An antibody Fv against an ABM domain-containing protein

A lysine on a helix is the landmark of this site on an ABM domain-containing protein from Actinomycetota, where the starting antibody's light chain meets it with an aspartate. All structures and outcomes here are computed, and none is measured.

Target, possibly one domain of the protein: MHAVVARSTINDFERGRQYLREKGIPSISQAPGFVAAQWVRLDEKTGTSMLTFESEEAANAAAEMLRTNPPAGDAVTINSIEVGEVVERV

Starting Fv: VH: EVQLVQSGAEVKKPGESLKISCKASGYTFTVYIIGWVRQMPGKGLEWMGIIFVVVSVTRYSPSFQGQVTISADKSISTAYLQWSSLKASDTAMYYCARARFFSWSMDYWGQGTLVTVSS VL: DIQMTQSPSSLSASVGDRVTITCQASQDIRISLNWYQQKPGKAPKLLIYDSTYLKTGVPSRFSGSGSGTDFTLTISSLQPEDIATYYCQQGLNPPSKTFGQGTKVEIK

Here is the predicted structure of the unmutated complex.
Amino acid sequence: MHAVVARSTINDFERGRQYLREKGIPSISQAPGFVAAQWVRLDEKTGTSMLTFESEEAANAAAEMLRTNPPAGDAVTINSIEVGEVVERV
Amino acid sequence: EVQLVQSGAEVKKPGESLKISCKASGYTFTVYIIGWVRQMPGKGLEWMGIIFVVVSVTRYSPSFQGQVTISADKSISTAYLQWSSLKASDTAMYYCARARFFSWSMDYWGQGTLVTVSS
Amino acid sequence: DIQMTQSPSSLSASVGDRVTITCQASQDIRISLNWYQQKPGKAPKLLIYDSTYLKTGVPSRFSGSGSGTDFTLTISSLQPEDIATYYCQQGLNPPSKTFGQGTKVEIK
């Protein structure tokens, strides 16, 4: 099990949240091997997310799709995308 | 530049098998989705199915489930559409297209492969 | 399954006319609506994604609007090269990625 970890600048929180609800979540939920996701607001301008997948191959595919096909609009800017092993979860 | 180049036109008889190809270039093949679309003569566009190339996961429209096989060969950046036994009703133009993940829009299309199935 | 219904099935207009094509979804698809142009004998071409976003290189006379169930493609000033069939396509649910039946646009 592997996760995609993204760090983002939030330029417009309400537009970003609306896009996430209307497009981001429906699309990510359909990605092969998808298990779970969390989007976290760390402060007014800073967000992070963890997207968990059944395999490293599925997580790497999702990471590359995000790098090459970022969500439409400029409400959120993705600053980094990393893939790592899920060591523990509950 | 992104290109999808399809194999040439086919003239076949009912009962024959067929595998048509779609070769991608100008982008990283494995990180996009390839979709197949049918257009019968004088008719509209019909979504057939997609493949998530990197993991080789396919999803079919209900009308096409069990009727065709979608596959890909990552080593040569090529997607395929395949019939085990063609019918006259399979006569159509077939397009491959690259799909964008979030919009599910097909942003680049192949030129089409005309398949004619007749006695 | 989500059904997509386009109106009209065909239309004739003069060069310079404002042309409006509508697309209705059988259920709420939010902004998940894409528009394609297919010229005679050619492959389809993406014009607009997610209801309002113009694909790079598409002329600015094309615009899209709508959300929920009702969507519109507008050509602000019809040009001779805009003779084509236009298709809407919902992008919300992969198993139901359905195209509308198409709208044929001609010059009179």
């Amino acid at each position: 099990m592997h996760a995609v970890v993204a760090r983002s600048t939030i330029n417009d929180f309400e537009r970003g949240r609306q896009y996430l609800r209307e497009k981001g979540i429906p699309s990510i939920s359909q990605a092969p091997g998808f298990v779970a996701a969390q989007w976290v607001r760390l402060d007014e301008k800073t967000g992070t997310s963890m997207l968990t997948f059944e395999s490293e191959e599925a997580a790497n595919a999702a990471a590359e799709m995000l790098r090459t096909n970022p969500p439409a609009g400029d409400a959120v800017t993705i600053n980094s995308i990393e893939v790592g092993e899920v060591v523990e979860r509950v | 530049e992104v290109q999808l180049v399809q194999s040439g036109a086919e003239v076949k008889k009912p009962g024959e098998s067929l595998k048509i190809s779609c070769k991608a270039s100008g982008y990283t093949f494995t990180v996009y989705i390839i979709g197949w679309v049918r257009q019968m003569p004088g008719k509209g566009l019909e979504w057939m199915g997609i493949i998530f190339v990197v993991v080789s996961v396919t999803r079919y429209s209900p009308s096409f489930q069990g009727q065709v096989t979608i596959s890909a060969d990552k080593s040569i950046s090529t997607a395929y559409l395949q019939w085990s036994s063609l019918k006259a009703s399979d006569t159509a133009m077939y397009y491959c297209a690259r799909a964008r993940f979030f919009s599910w829009s097909m942003d680049y299309w192949g030129q089409g492969t005309l398949v004619t199935v007749s006695s | 399954d989500i059904q997509m219904t386009q109106s009209p099935s065909s239309l004739s207009a003069s060069v310079g006319d404002r042309v409006t094509i509508t697309c209705q979804a059988s259920q709420d698809i939010r902004i998940s609506l894409n528009w394609y142009q297919q010229k005679p004998g050619k492959a389809p071409k993406l014009l607009i994604y997610d209801s309002t976003y113009l694909k790079t290189g598409v002329p600015s006379r094309f615009s899209g609007s709508g959300s929920g169930t009702d969507f519109t493609l507008t050509i602000s000033s019809l040009q001779p090269e805009d003779i084509a069939t236009y298709y809407c396509q919902q992008g919300l649910n992969p198993p139901s990625k359905t195209f509308g039946q198409g709208t044929k646009v001609e010059i009179k």

Numbering runs sequentially along each chain. Antibody residues are marked heavy-chain or light-chain, and the rest are the target's. Each design is compared with the working design, the best so far.

What does light-chain Tyr49His do? It is predicted to be tolerated, with no gain, so the working design stays. This framework tyrosine only grazes Ala72 and histidine makes no lasting contact, suggesting there is little to lose here.

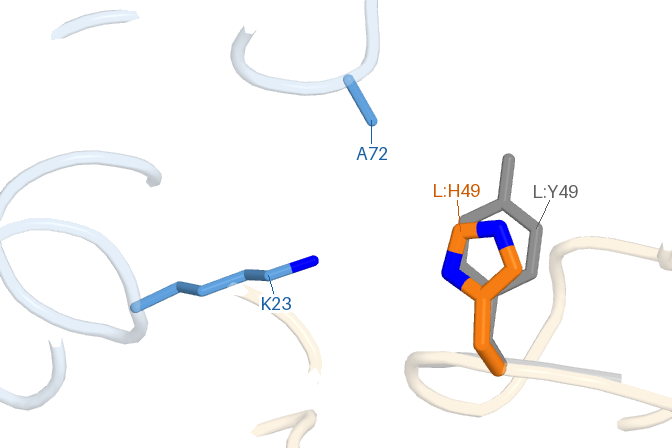
Light-chain Tyr49His near target Lys23 and Ala72, with the old side chain gray, the new one orange and target residues blue. These views use one predicted model apiece and draw its polar contacts as dashes; the text counts only contacts that most of the models share.

How does heavy-chain Tyr32Phe fare? It ranks about level and is not adopted. In CDR-H1, tyrosine rests against Thr68 and Asn69, while phenylalanine keeps only Asn69. The hydroxyl appears dispensable.

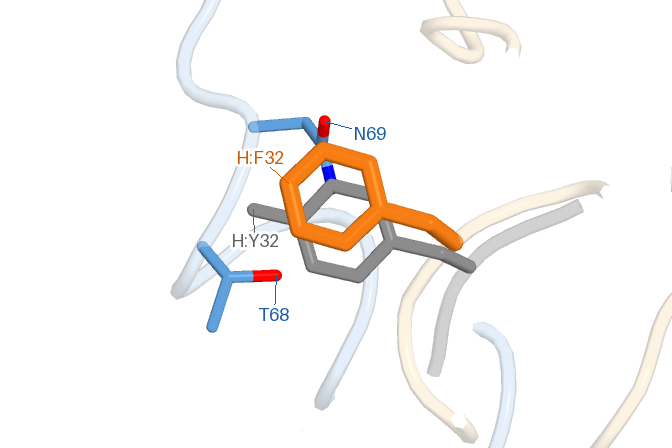
Heavy-chain Tyr32Phe with target Thr68 and Asn69.

What follows from light-chain Ser32Ala + Leu92Lys + Pro95Thr? The design comes out behind in the prediction and is dropped. Alanine in CDR-L1 lacks the hydroxyl that hydrogen-bonded to Lys23. In CDR-L3, lysine keeps the backbone hydrogen bond to Gln30 but loses leucine's packing on Pro26, and position 95 has no stable contact either way. Either loss could be responsible.

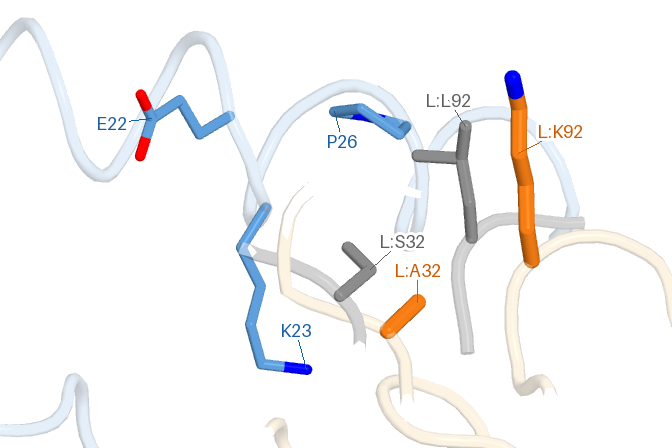
Light-chain Leu92Lys and Ser32Ala with target Glu22, Lys23 and Pro26.

What about heavy-chain Val31Gly + Phe102Ile? The pair is predicted to stabilize the complex greatly and becomes the working design. Glycine in CDR-H1 exchanges valine's packing on Glu64 for a backbone hydrogen bond to Asn69, and heavy-chain Thr30 now bonds to Glu64. In CDR-H3, isoleucine retains Ser27 and Leu66, trading phenylalanine's contacts with Lys23, Gly24 and Pro71 for Tyr19 and Ile28. Smaller residues may let both loops settle better, even though heavy-chain Lys74 loses its salt bridge to Glu57. Neither replacement can be credited alone.

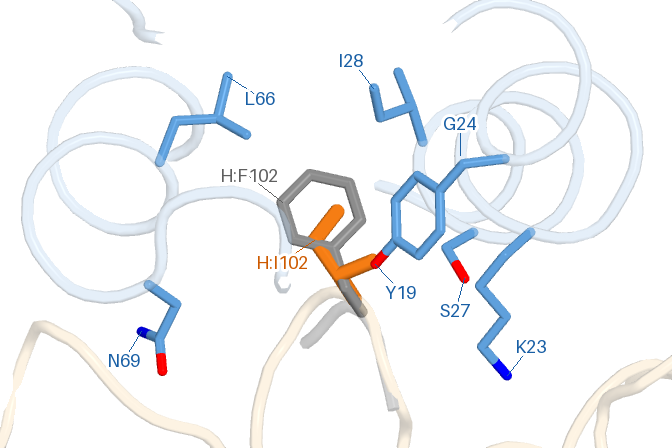
Heavy-chain Phe102Ile with target Tyr19, Ser27, Ile28 and Leu66.

Where does heavy-chain Thr28Ser + Ser103Thr + Trp104Phe place? It ranks higher, and all three replacements carry forward. Serine in CDR-H1 hydrogen-bonds to Glu64, which threonine only brushed. In CDR-H3, position 103 gives up a backbone hydrogen bond to Lys23 for a faint touch. Phenylalanine lies against Ser27 and Gln30, whereas tryptophan hydrogen-bonded to the former and packed on the latter. The new Glu64 bond may help, but its share is unknown.

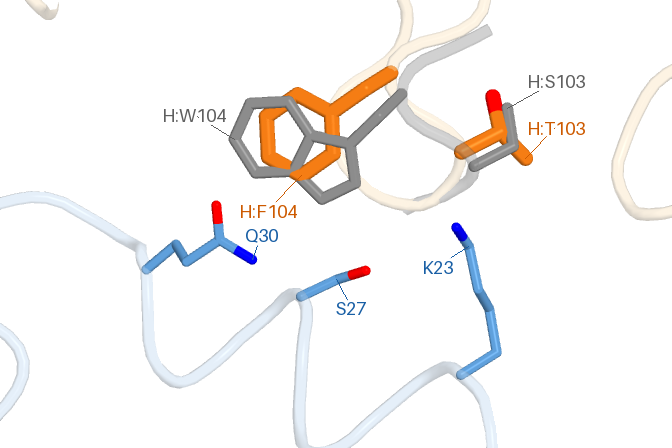
Heavy-chain Trp104Phe and Ser103Thr with target Lys23, Ser27 and Gln30.

What is the effect of heavy-chain Val54Ala? It is predicted to be advantageous and joins the working design. Both side chains in CDR-H2 touch Ala61, and heavy-chain Arg100 gains packing on Asn69. A lone methyl may sit more comfortably against the helix, though the contacts barely explain the gain.

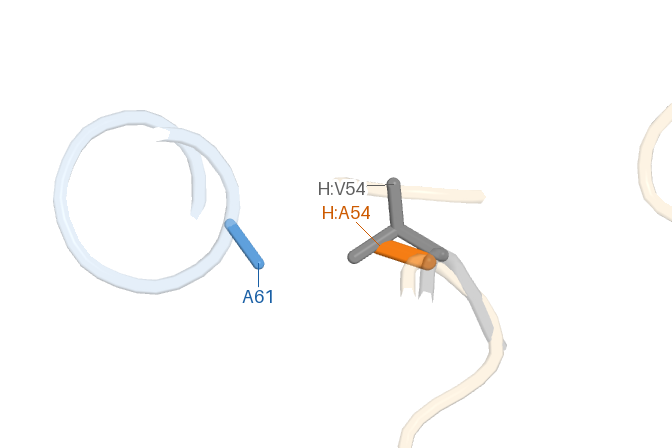
Heavy-chain Val54Ala with target Ala61.

How does heavy-chain Ile102Val compare? The calculation disfavors it, so isoleucine stays. Valine makes backbone hydrogen bonds to Lys23 and Ser27 and still packs on Lys23, but loses packing on Ser27 and Leu66. Heavy-chain Phe101 also leaves Leu66. One carbon shorter, valine probably underfills this space.

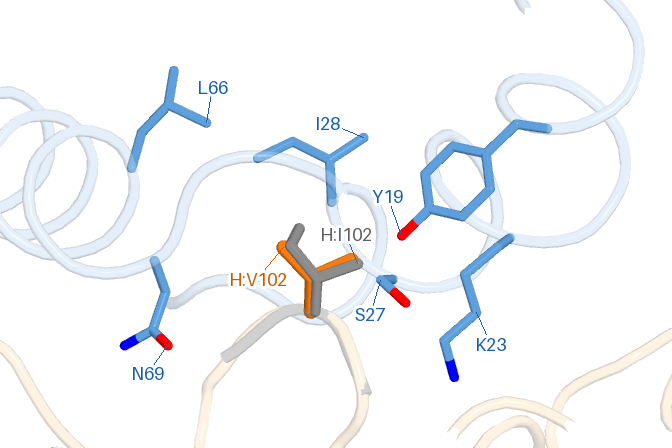
Heavy-chain Ile102Val with target Lys23, Ser27 and Leu66.

What happens with light-chain Lys55His? The ranking is essentially unchanged, as is the working design. Neither residue at this CDR-L2 position holds a contact with the target, which probably explains the indifference, although heavy-chain Arg100 loses its hydrogen bond to Asn69.

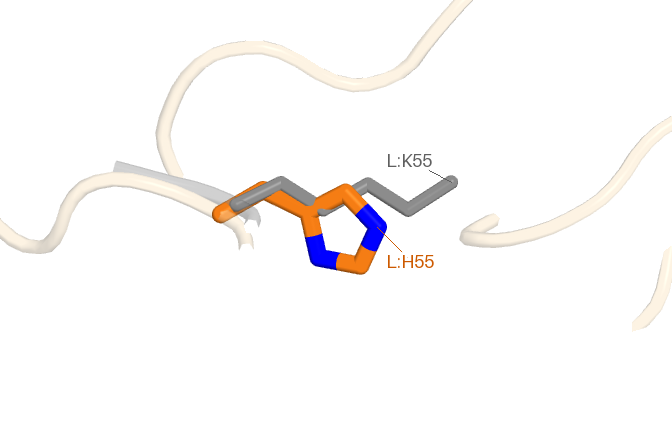
Light-chain Lys55His, with no target residue near enough to draw.

How does heavy-chain Phe52Leu + light-chain Pro94His do? It is predicted to be severely damaging and is discarded. Leucine in CDR-H2 still meets Pro32 and Met65, and histidine in CDR-L3 still meets Gln30, so these contacts leave the drop unexplained. Elsewhere, despite some new contacts, heavy-chain Phe101 loses Ser27 and Leu66 and heavy-chain Phe104 loses Ser27. Removing the flat ring or the rigid proline may unsettle CDR-H3.

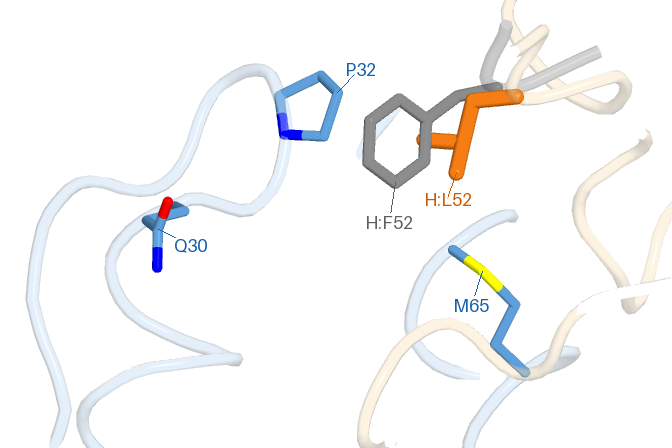
Heavy-chain Phe52Leu with target Gln30, Pro32 and Met65.

What comes of light-chain Arg30Leu + Gly91Ala + Asn93Thr? The set is predicted to be tolerated, without displacing the working design. Leucine in CDR-L1 keeps arginine's packing on Glu22 but cannot hydrogen-bond to the Arg21 backbone. In CDR-L3, alanine loses glycine's backbone bond to Lys23, and position 93 remains out of steady contact. New packing by heavy-chain Ile102 on Tyr19 and Ile28 may compensate.

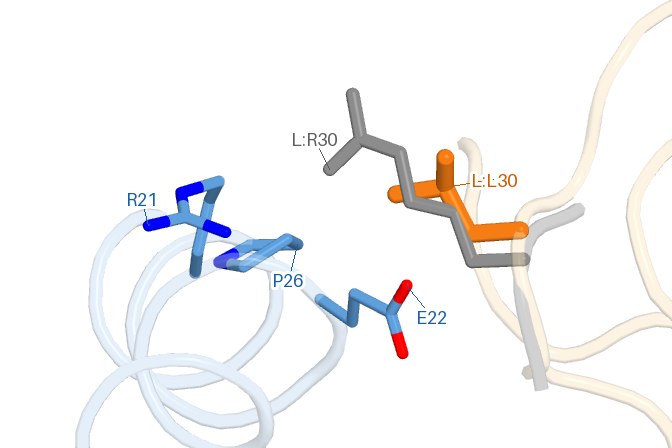
Light-chain Arg30Leu with target Arg21, Glu22 and Pro26.

What does heavy-chain Ile33Val + Phe101Leu + light-chain Ser32Leu bring? It ranks far lower and is not kept. Heavy-chain Phe101 spans Ser27, Ile28, Ala31, Met65 and Leu66, while leucine reaches only Ala31 and Met65. Heavy-chain position 33 loses a marginal touch on Met65, and light-chain Leu32 packs on Lys23 and Pro26 without serine's hydrogen bond. Poorer filling of the largely hydrophobic patch is a plausible cause, though it is not isolated.

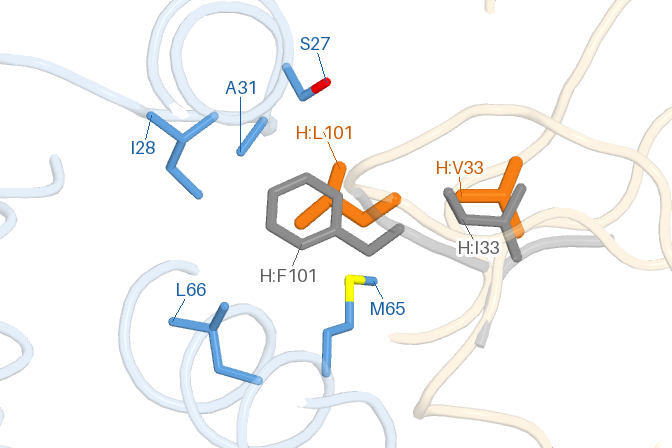
Heavy-chain Phe101Leu and Ile33Val with target Ser27, Ile28, Ala31, Met65 and Leu66.

And heavy-chain Tyr32Ser + Thr103Trp + light-chain Asp50Tyr? Together they are predicted to destabilize the complex sharply, and the working design stands. Serine loses tyrosine's hold on Thr68 and Asn69, and the CDR-H1 bonds to Glu64 vanish. Tryptophan keeps Lys23 and adds Ala72. Tyrosine in CDR-L2 packs on Lys23 and bonds to its backbone, but cannot supply aspartate's salt bridge. Lost charge pairing, added bulk and a loosened CDR-H1 could each contribute.

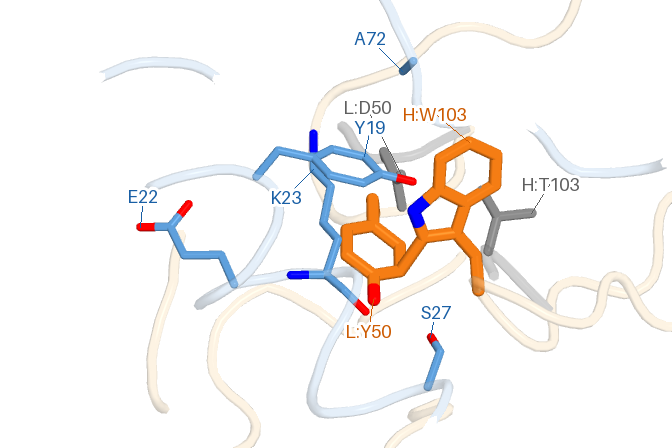
Heavy-chain Thr103Trp and light-chain Asp50Tyr with target Lys23 and Ala72.

How does heavy-chain Tyr32Pro + Phe101Thr + Phe104Tyr turn out? It falls far behind in the prediction and is set aside. The model cannot place this antibody reliably, so its contacts are unknown. Proline may distort CDR-H1 beside Thr68 and Asn69, threonine may be too small and polar for the patch around Ile28, and tyrosine adds a hydroxyl to the ring that faced Ser27 and Gln30.

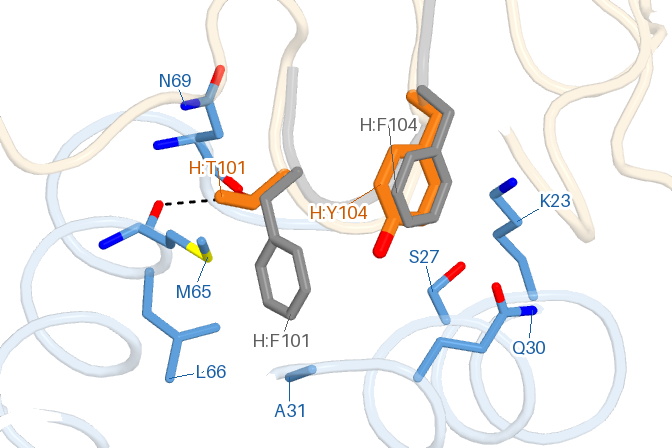
Heavy-chain Phe101Thr and Phe104Tyr with target Ser27, Gln30, Met65 and Leu66.

What does heavy-chain Tyr32Phe do in the present working design? Again the calculation shows no clear preference, and tyrosine stays. Phenylalanine keeps packing on Thr68 but loses Asn69 and the hydrogen bond to the Thr68 backbone, which seems to count for little.

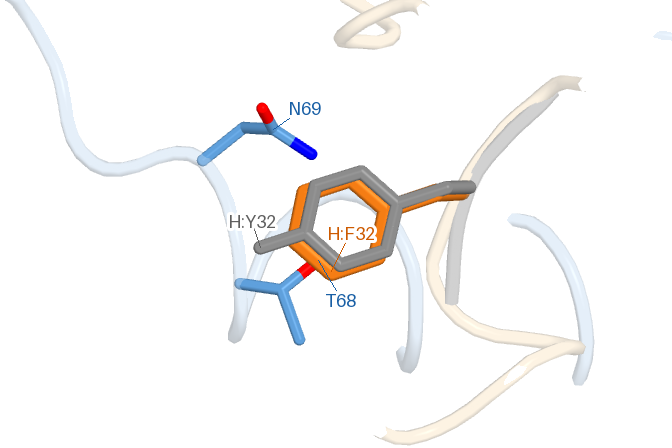
Heavy-chain Tyr32Phe beside target Thr68 and Asn69.

What about heavy-chain Tyr32Glu? It ranks about the same and is not carried forward. Glutamate hydrogen-bonds to Thr68 and Asn69, and heavy-chain Arg100 gains a bond to the Thr68 backbone. Polar contacts can apparently stand in for ring packing here.

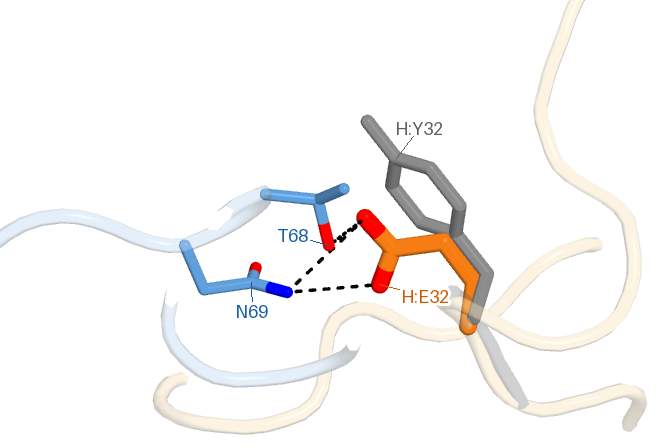
Heavy-chain Tyr32Glu with target Thr68 and Asn69.

What results from heavy-chain Arg100Asp? It is strongly disfavored by the calculation, so arginine remains. Both residues pack on and hydrogen-bond to Asn69, but heavy-chain Tyr32 loses its bond to Thr68, and heavy-chain Phe101 loses Ser27 and Leu66. The short, oppositely charged side chain may disturb how CDR-H3 sits.

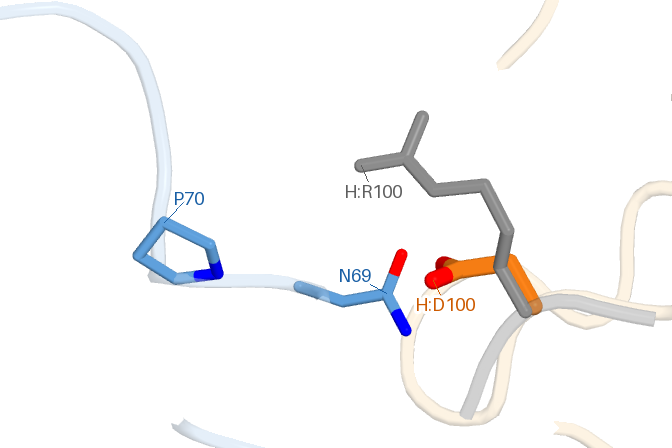
Heavy-chain Arg100Asp with target Asn69 and Pro70.

The best design overall carries heavy-chain Thr28Ser + Val31Gly + Val54Ala + Phe102Ile + Ser103Thr + Trp104Phe, with the light chain unchanged. It ranks far above the start, and its interface is predicted with confidence.

Final Fv: VH: EVQLVQSGAEVKKPGESLKISCKASGYSFTGYIIGWVRQMPGKGLEWMGIIFVAVSVTRYSPSFQGQVTISADKSISTAYLQWSSLKASDTAMYYCARARFITFSMDYWGQGTLVTVSS VL: DIQMTQSPSSLSASVGDRVTITCQASQDIRISLNWYQQKPGKAPKLLIYDSTYLKTGVPSRFSGSGSGTDFTLTISSLQPEDIATYYCQQGLNPPSKTFGQGTKVEIK

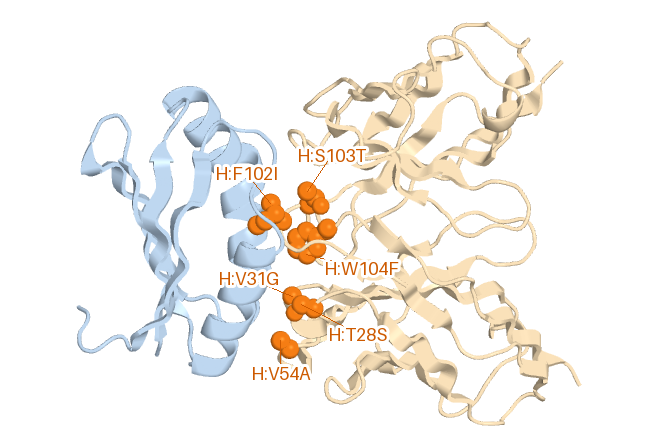
The final complex, with the target pale blue, the antibody pale orange and side chains that differ from the start as orange spheres.

The predictions favor a hydrophobic CDR-H3 against Ser27, Ile28, Met65 and Leu66, with heavy-chain Phe101 and Ile102 filling that surface, Phe104 alongside and Arg100 at the target's Asn69. They favor small heavy-chain residues along the neighboring helix: Ser28 and Thr30 bonding to Glu64, Gly31 offering its backbone to Thr68 and Asn69, and Ala54 facing Ala61. The leading design also keeps heavy-chain Phe52 over Pro32 and Met65, and gives Lys23 an acid and a hydroxyl through light-chain Asp50 and Ser32. Heavy-chain position 32 accepts tyrosine, phenylalanine or glutamate.

The clearest things to avoid, by these predictions, are valine at heavy-chain 102 and aspartate at heavy-chain 100. Shrinking heavy-chain Phe52 or Phe101, placing serine or proline at heavy-chain 32, or removing light-chain Asp50 or Ser32 also looks risky, though each appears only in combination with other replacements.